Tuning a minibinder against an actinomycete antitoxin-like protein

The target was a protein from Actinomycetes that contains an antitoxin Xre/MbcA/ParS-like toxin-binding domain. Its binding site combined short strands with a neighboring helical surface, and the binder was a 67-residue, three-helix miniprotein.

Target sequence: MSANPARRSTAAKSTTPKSAATVTVGGKVVDITRFRTEVLIERAGSVTAAAELLGVSKSQPSRWRTGEETPSPEKARALNDLEHVFSRAALIFEPDVIKDWMTGPNSYLQGARPIDVLRRRGVSEVLDALDAAEQIAFG

Starting binder sequence: MTEFEKEFEEAMNEFLEDKSLKDKIYLLKILKRFIENDYGVEDFSEEEIKQILRAIDRMIEELKKLL

The target's strands presented V25, K28, V29 and V30. Its helices offered greasy I32, F35 and V39 among charged R34, E38, E42 and R43, with E83 and S87 nearby. The binder met the strands with its first helix and the loop before its third, and laid its second helix along the helical surface.

All structures and outcomes here come from computer modelling, so they are plausible predictions that no experiment has checked. Each variant was built on the current lead and compared with it. Mutations always refer to the binder.

The first variant combined E14F and D43E. E14 had no steady contact, while D43 hydrogen-bonded to target K28 through its backbone. The pair ranked higher and became the current lead. F14 only grazed target T16, but E43 lay against target K28 and V29 and hydrogen-bonded to the V29 backbone. Binder K19 also gained a salt bridge to target E83. Glutamate's extra reach may have suited the strand, though neither mutation was tested alone.

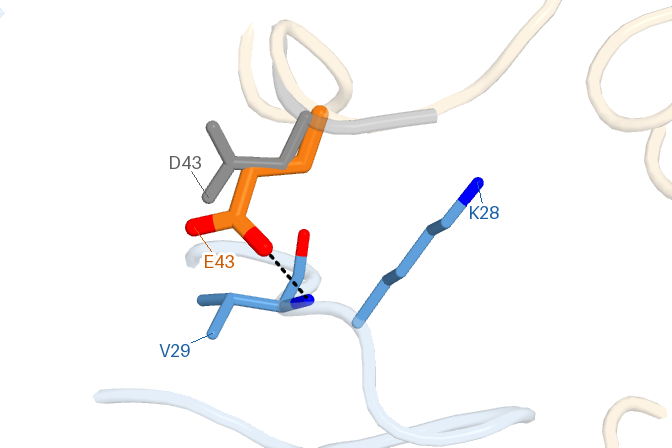
D43E beside target K28 and V29, with the old side chain in gray, the new one in orange and target residues in blue. In every panel, a dashed line is a polar contact in that particular model; the description keeps to bonds found in a majority of the models.

Next came F14V, E17Q and I30P. E17 had no steady partner and F14 little contact, whereas I30 rested against target F35, V39 and E42. This variant ranked lower. P30 kept only the E42 contact, and neither V14 nor Q17 engaged the target. Proline lacks the amide hydrogen a helix needs, so it probably disturbed the second helix as well as giving up hydrophobic contact.

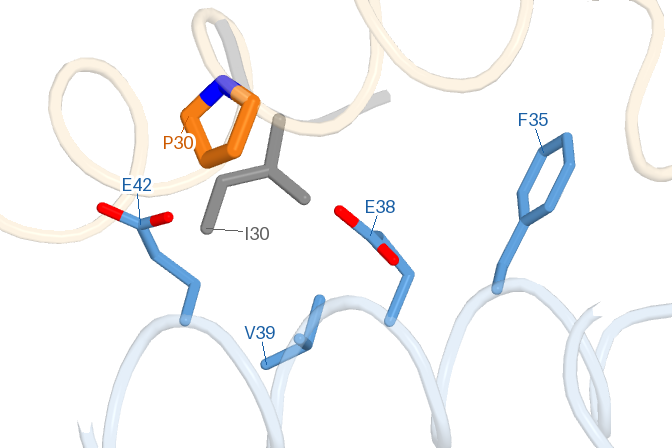
I30P with target F35, E38, V39 and E42.

D23N, I30Y and F44A were then tried together. D23 had a salt bridge to target R43 and a hydrogen bond to S87, I30 covered the target's F35 and V39, and F44 lay across its K28, V29 and V30. The variant ranked far worse, and the model could not place it with confidence. Losing a charge, crowding the helix and removing a ring were all possible causes.

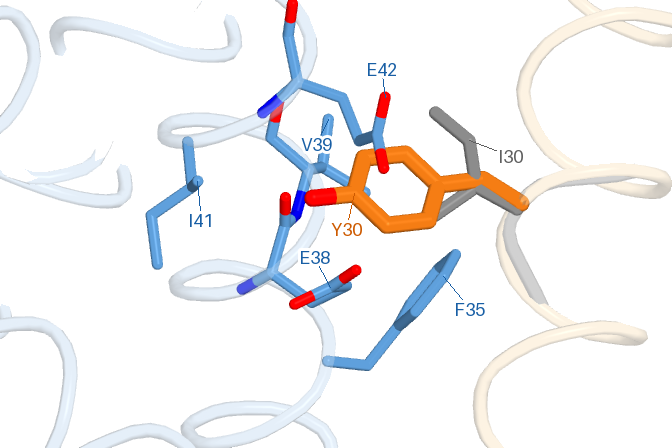
I30Y, laid onto the earlier pose, with target F35, E38, V39 and E42.

Another variant carried E17K, K19R and F34I. E17 was free, K19 engaged target E83 and S87, and F34 sat against target R34, F35 and E38. It underperformed badly in silico, and the binder shifted. R19 kept the E83 bridge and reached target N80 and H84, but left S87 and approached the like-charged R36. I34 lost target R34, and K17 found no partner. Repulsion and the missing ring may both have contributed.

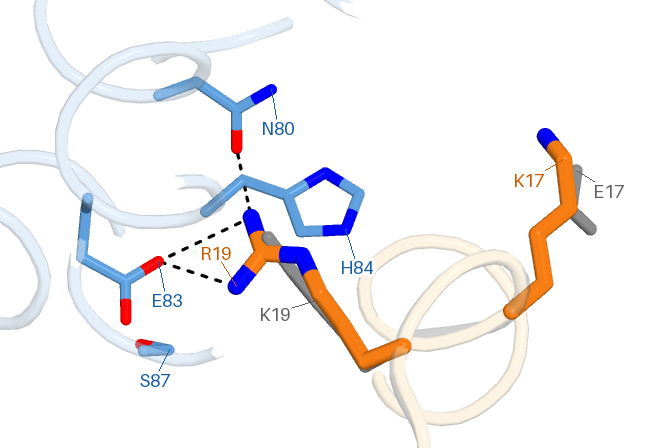
K19R and E17K, with the old binder laid onto the new pose, near target N80, E83, H84 and S87.

I30K, Y39L and F44V changed the isoleucine over target F35 and V39, a tyrosine brushing target R34, R65 and T66, and the ring on the strands. Binding was predicted to diminish sharply, again with a shifted pose. K30 formed a salt bridge with target E42 but lost V39, while L39 and V44 only skimmed the target. One new charge pair apparently could not replace so much packing.

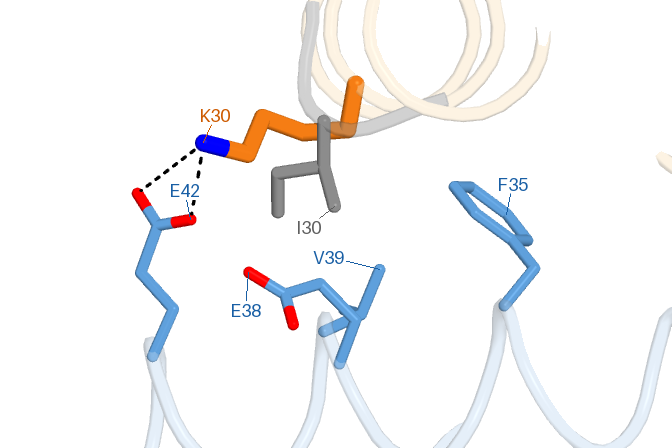
I30K with target F35, E38, V39 and E42.

F14E and E43D restored the starting residues near target T16 and at K28 and V29, while L63V altered a residue without steady target contact. The result ranked worse. D43 kept a backbone hydrogen bond to K28 but lost V29, E14 just reached target K18, and V63 stayed out of contact. This fitted a preference for glutamate at 43, although valine could also have weakened the third helix.

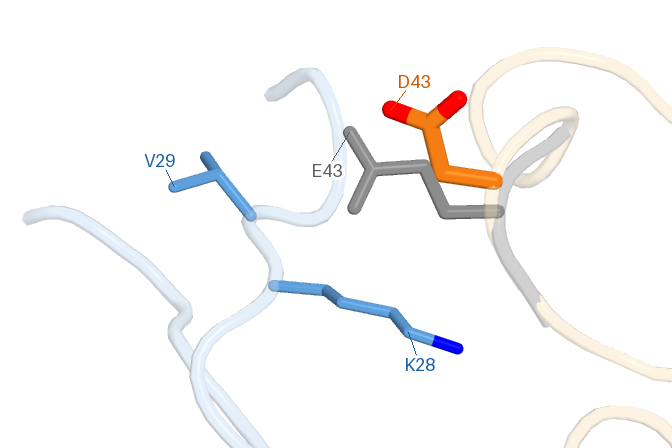
E43D beside target K28 and V29.

L27R and F44I replaced the leucine touching target V39 and the phenylalanine on target K28, V29 and V30. The change was expected to hurt considerably. R27 still touched V39 and bonded to target E83 and S87, but it sat near the positive R43, and binder K19 lost its own bridge to E83. I44 retained only a faint K28 contact. The arginine seemed to trade one salt bridge for another while the loop lost its grip.

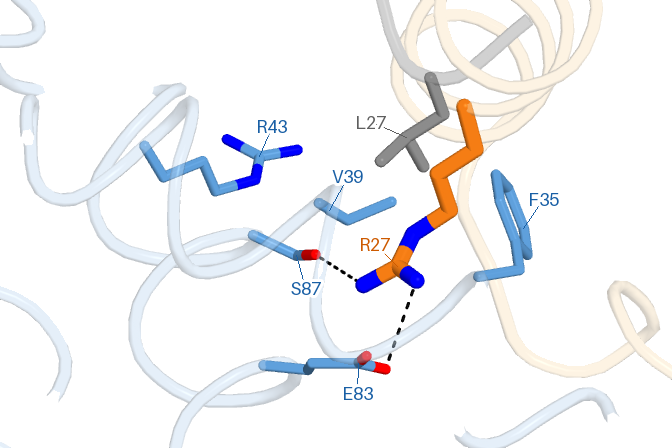
R27 from the L27R mutation, with target F35, V39, R43, E83 and S87.

The next set was F8L, E42Y and E48Y. Binder F8 touched target V25, while binder E42 and E48 made salt bridges with target R34 and K28, respectively. It ranked lower. L8 still reached V25, but Y42 merely grazed target D31 and Y48 had no steady partner. The two lost salt bridges were the likeliest cost.

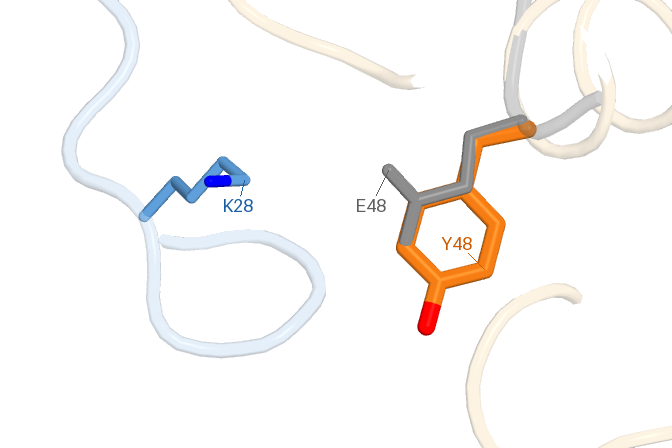
E48Y near target K28.

F15Y and G40H altered a ring that touched target V23 in the current lead and a glycine lightly contacting target V29, V30 and R34. The ranking hardly moved, so the lead stayed. Y15 met target I32 and F35 and hydrogen-bonded to E83, and the H40 backbone bonded to target R34. Binder K19 lost its hydrogen bond to target S87, which may have offset those gains.

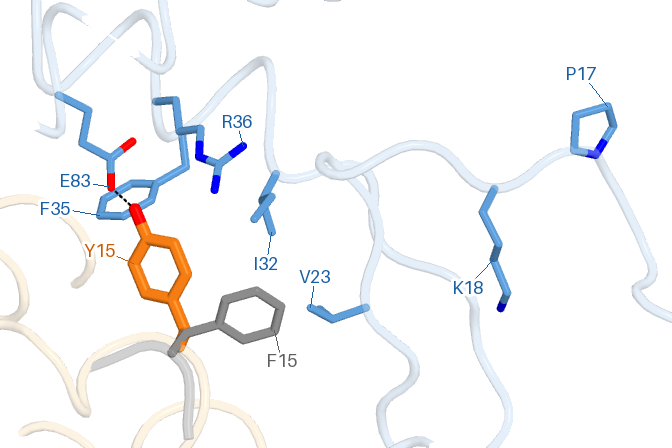
F15Y with target V23, I32, F35 and E83.

E7D and Y26E followed. E7 lay against target V25 and hydrogen-bonded to the G26 backbone, and Y26 leaned on target R43. Predicted binding was essentially unchanged. The shorter D7 scarcely reached G26, while E26 formed a salt bridge with R43. Either both positions were tolerant or a gain balanced a loss.

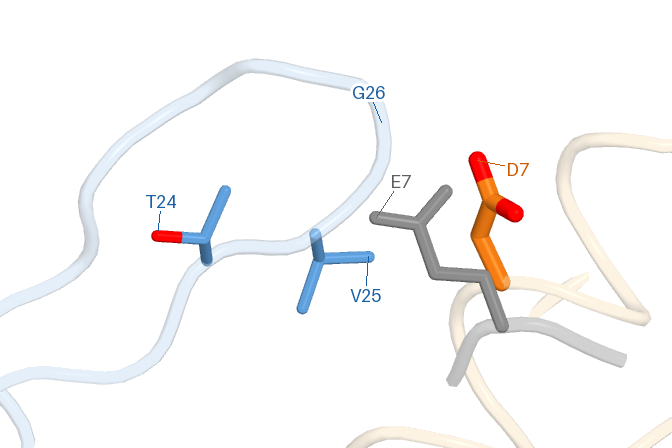
E7D beside target T24, V25 and G26.

L27M, R33Q and F34N all fell on the second helix, where L27 touched target V39, R33 paired with target E42, and F34 covered target R34, F35 and E38. This variant ranked much lower. M27 touched F35 instead of V39, Q33 had no steady partner, and N34 kept only E38. Losing aromatic packing and a salt bridge together probably loosened the helix's hold.

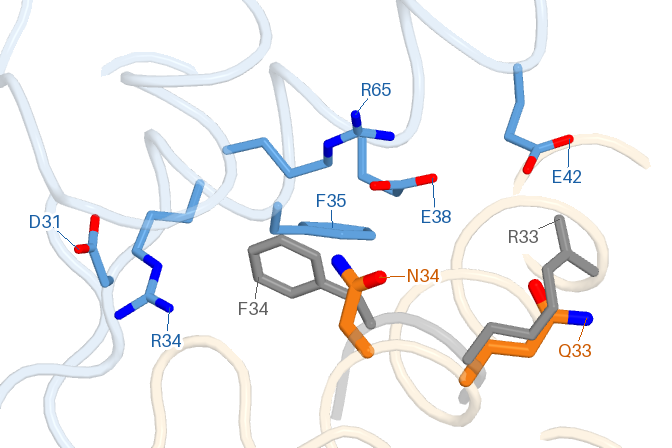
F34N and R33Q with target R34, F35, E38 and E42.

K19L, D23K and E48K changed three residues that formed salt bridges, to target E83, R43 and K28 in that order. The variant underperformed in silico and settled into a different pose. All three bridges vanished: L19 brushed target V39 and R43, K23 bonded to the target's E42 backbone, and K48 had no steady contact. Lysines were probably poor partners for the positive residues that the acids had faced.

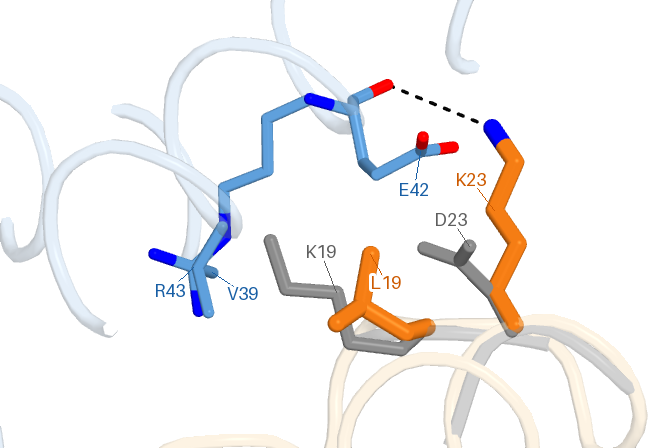
D23K and K19L, with the old binder laid onto the new pose, near target V39, E42 and R43.

F15Y then returned alongside D23S and F44V, changing the contacts with target V23, with R43 and S87, and with K28, V29 and V30. The design ranked far worse and had no reliable predicted placement. Since F15Y had been tolerated in other company, suspicion fell on the loss of the acid at 23, the ring at 44, or both.

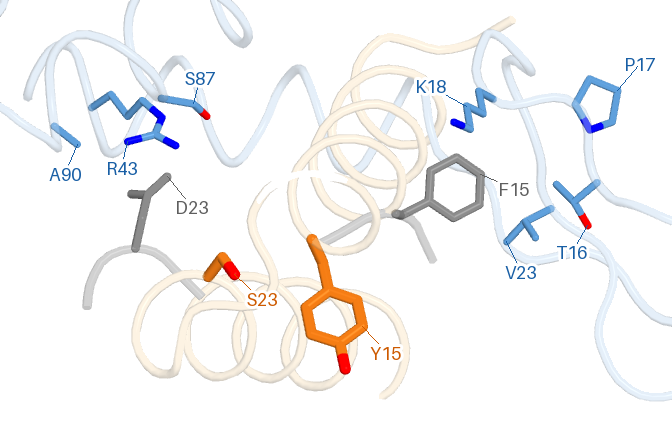
F15Y and D23S, laid onto the earlier pose, with target V23, R43, S87 and A90.

F14D and F34Y replaced the ring grazing target T16 and the ring against target R34, F35 and E38. This pair ranked level with the current lead and was not kept. D14 made no steady contact, while Y34 preserved all three contacts and added a hydrogen bond to the target's R65 backbone. That suggested the ring mattered at 34 but was dispensable at 14.

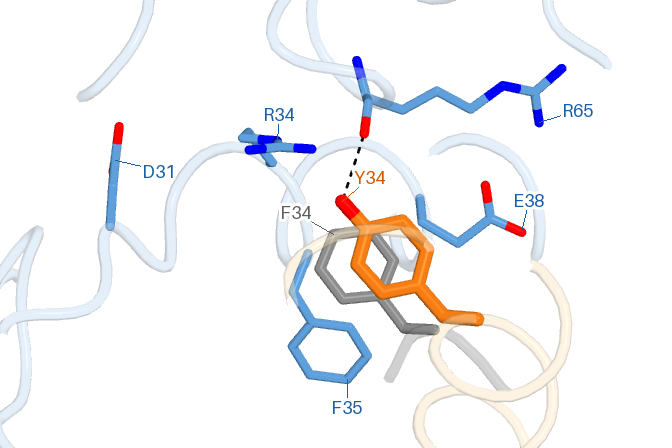
F34Y with target R34, F35, E38 and R65.

F15L, D23E and G40V came next. F15 touched target V23, D23 bonded to target R43 and S87 while lying near the like-charged E83, and G40 skimmed target V29, V30 and R34. The trio was predicted to boost binding and became the current lead. E23 kept the aspartate's interactions and added packing against S87 and A90. L15 met target I32, V40 had no steady contact, and the binder's Y39 backbone gained a hydrogen bond to target R34. A longer acid plausibly fitted better, but the credit could not be divided.

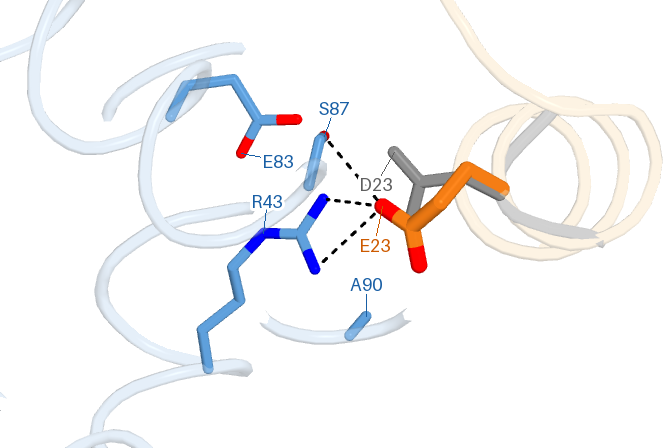
D23E, with the old binder laid onto the new pose, near target R43, E83, S87 and A90.

F34W and E43W enlarged the ring over target R34, F35 and E38 and the loop residue whose backbone bonded to target K28. They were expected neither to help nor to hurt, and the lead stood. W34 kept the same partners. W43 spread over target K28, V30, D31 and R34 and bonded to the V29 backbone, while binder Y39 lost its bond to R34. Both positions seemed to have room for bulk without rewarding it.

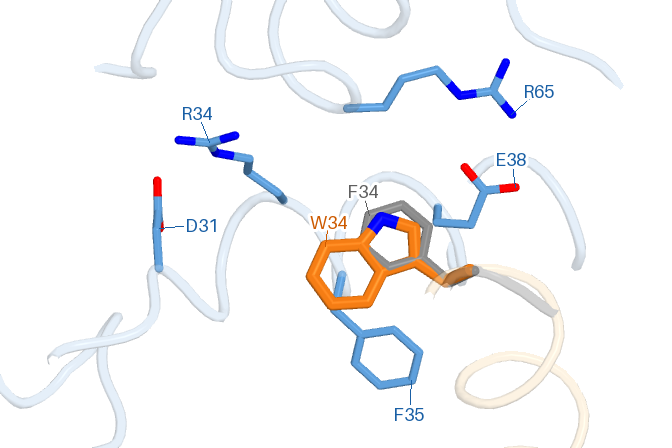
F34W with target R34, F35, E38 and R65.

V41L and E48P changed a valine with no steady target contact and the glutamate paired with target K28. The variant ranked worse. L41 only brushed target V30, and P48 lost the salt bridge. As with tyrosine and lysine at 48, the missing acid was a likely cause, and proline may also have strained the helix.

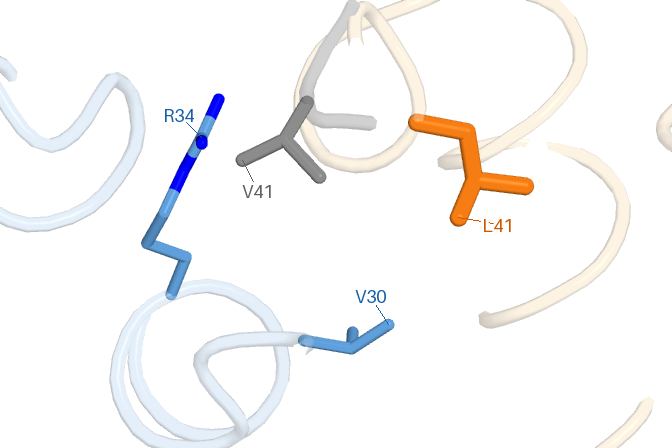
V41L near target V30 and R34.

I35V, Y39V and L63A trimmed three side chains. Only Y39 had steady target contacts, lying against R65 and T66 and bonding to R34 through its backbone. The smaller residues were predicted to diminish binding. V39 kept the backbone bond but lost the packing, and V35 and A63 remained out of contact. The lost ring could explain this, as could poorer packing within the binder.

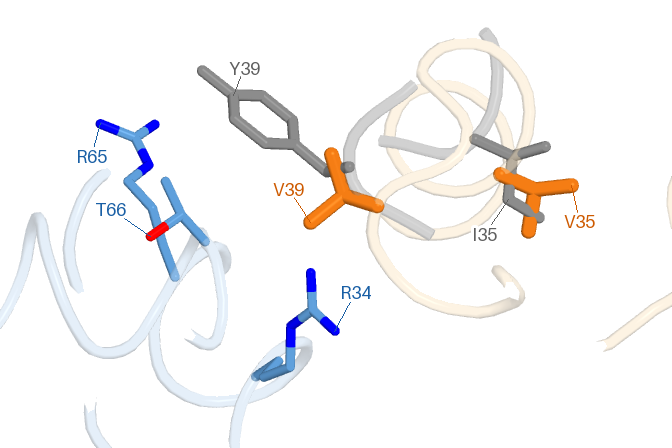
Y39V and I35V with target R34, R65 and T66.

F4L, I35V and E42D were also tried together. Binder F4 touched target V25 and G26, while binder I35 and E42 had no steady contacts in the current lead. The ranking was about the same. L4 kept V25 but lost G26, V35 and D42 stayed free, and binder E43 lost its backbone bond to target K28. These conservative swaps appeared to be tolerated, which made I35V a less likely culprit in the previous variant.

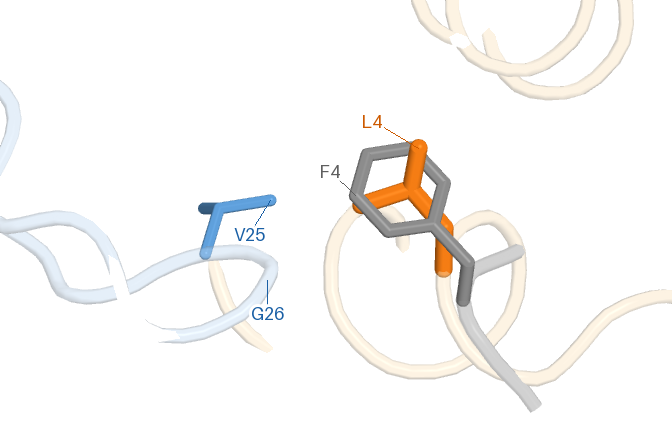
F4L beside target V25 and G26.

The best design overall carried E14F, F15L, D23E, G40V and D43E. It ranked far higher than the starting binder, and its interface was predicted with confidence.

Final binder sequence: MTEFEKEFEEAMNFLLEDKSLKEKIYLLKILKRFIENDYVVEEFSEEEIKQILRAIDRMIEELKKLL

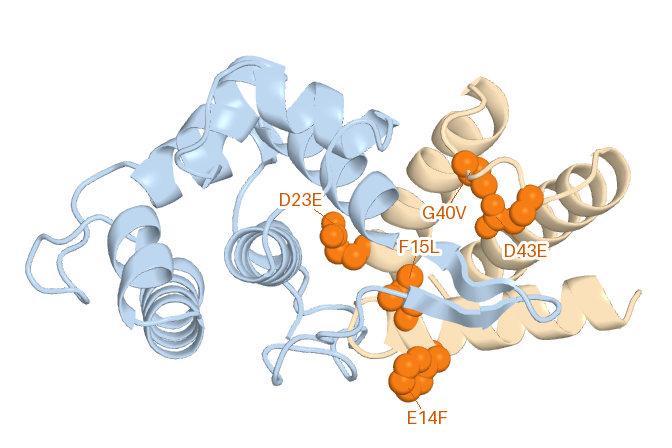
The final complex, with the target in pale blue, the binder in pale orange and the side chains that differ from the start as orange spheres.

The predictions favored a binder that covered both hydrophobic parts of the site, although every lesson came from mutations made in groups. On the strands, that meant F44 against target K28 and V30, with greasy residues at binder positions 4 and 8 over target V25. Every variant with a smaller residue at 44 ranked far worse. On the helical surface, it meant L27 and I30 over target V39 and F35, supported by L31, and an aromatic ring at 34, where phenylalanine, tyrosine and tryptophan all fitted.

Around that packing, the predictions favored matched charges: an acid at 23, glutamate in the best design, for target R43 and S87; K19 for target E83; R33 for target E42; and E48 for target K28. They also leaned toward keeping Y39 and having something longer than aspartate at 43. They argued against prolines in the helices, positive side chains near target R43 or K28, and giving up hydrophobic packing for an extra salt bridge.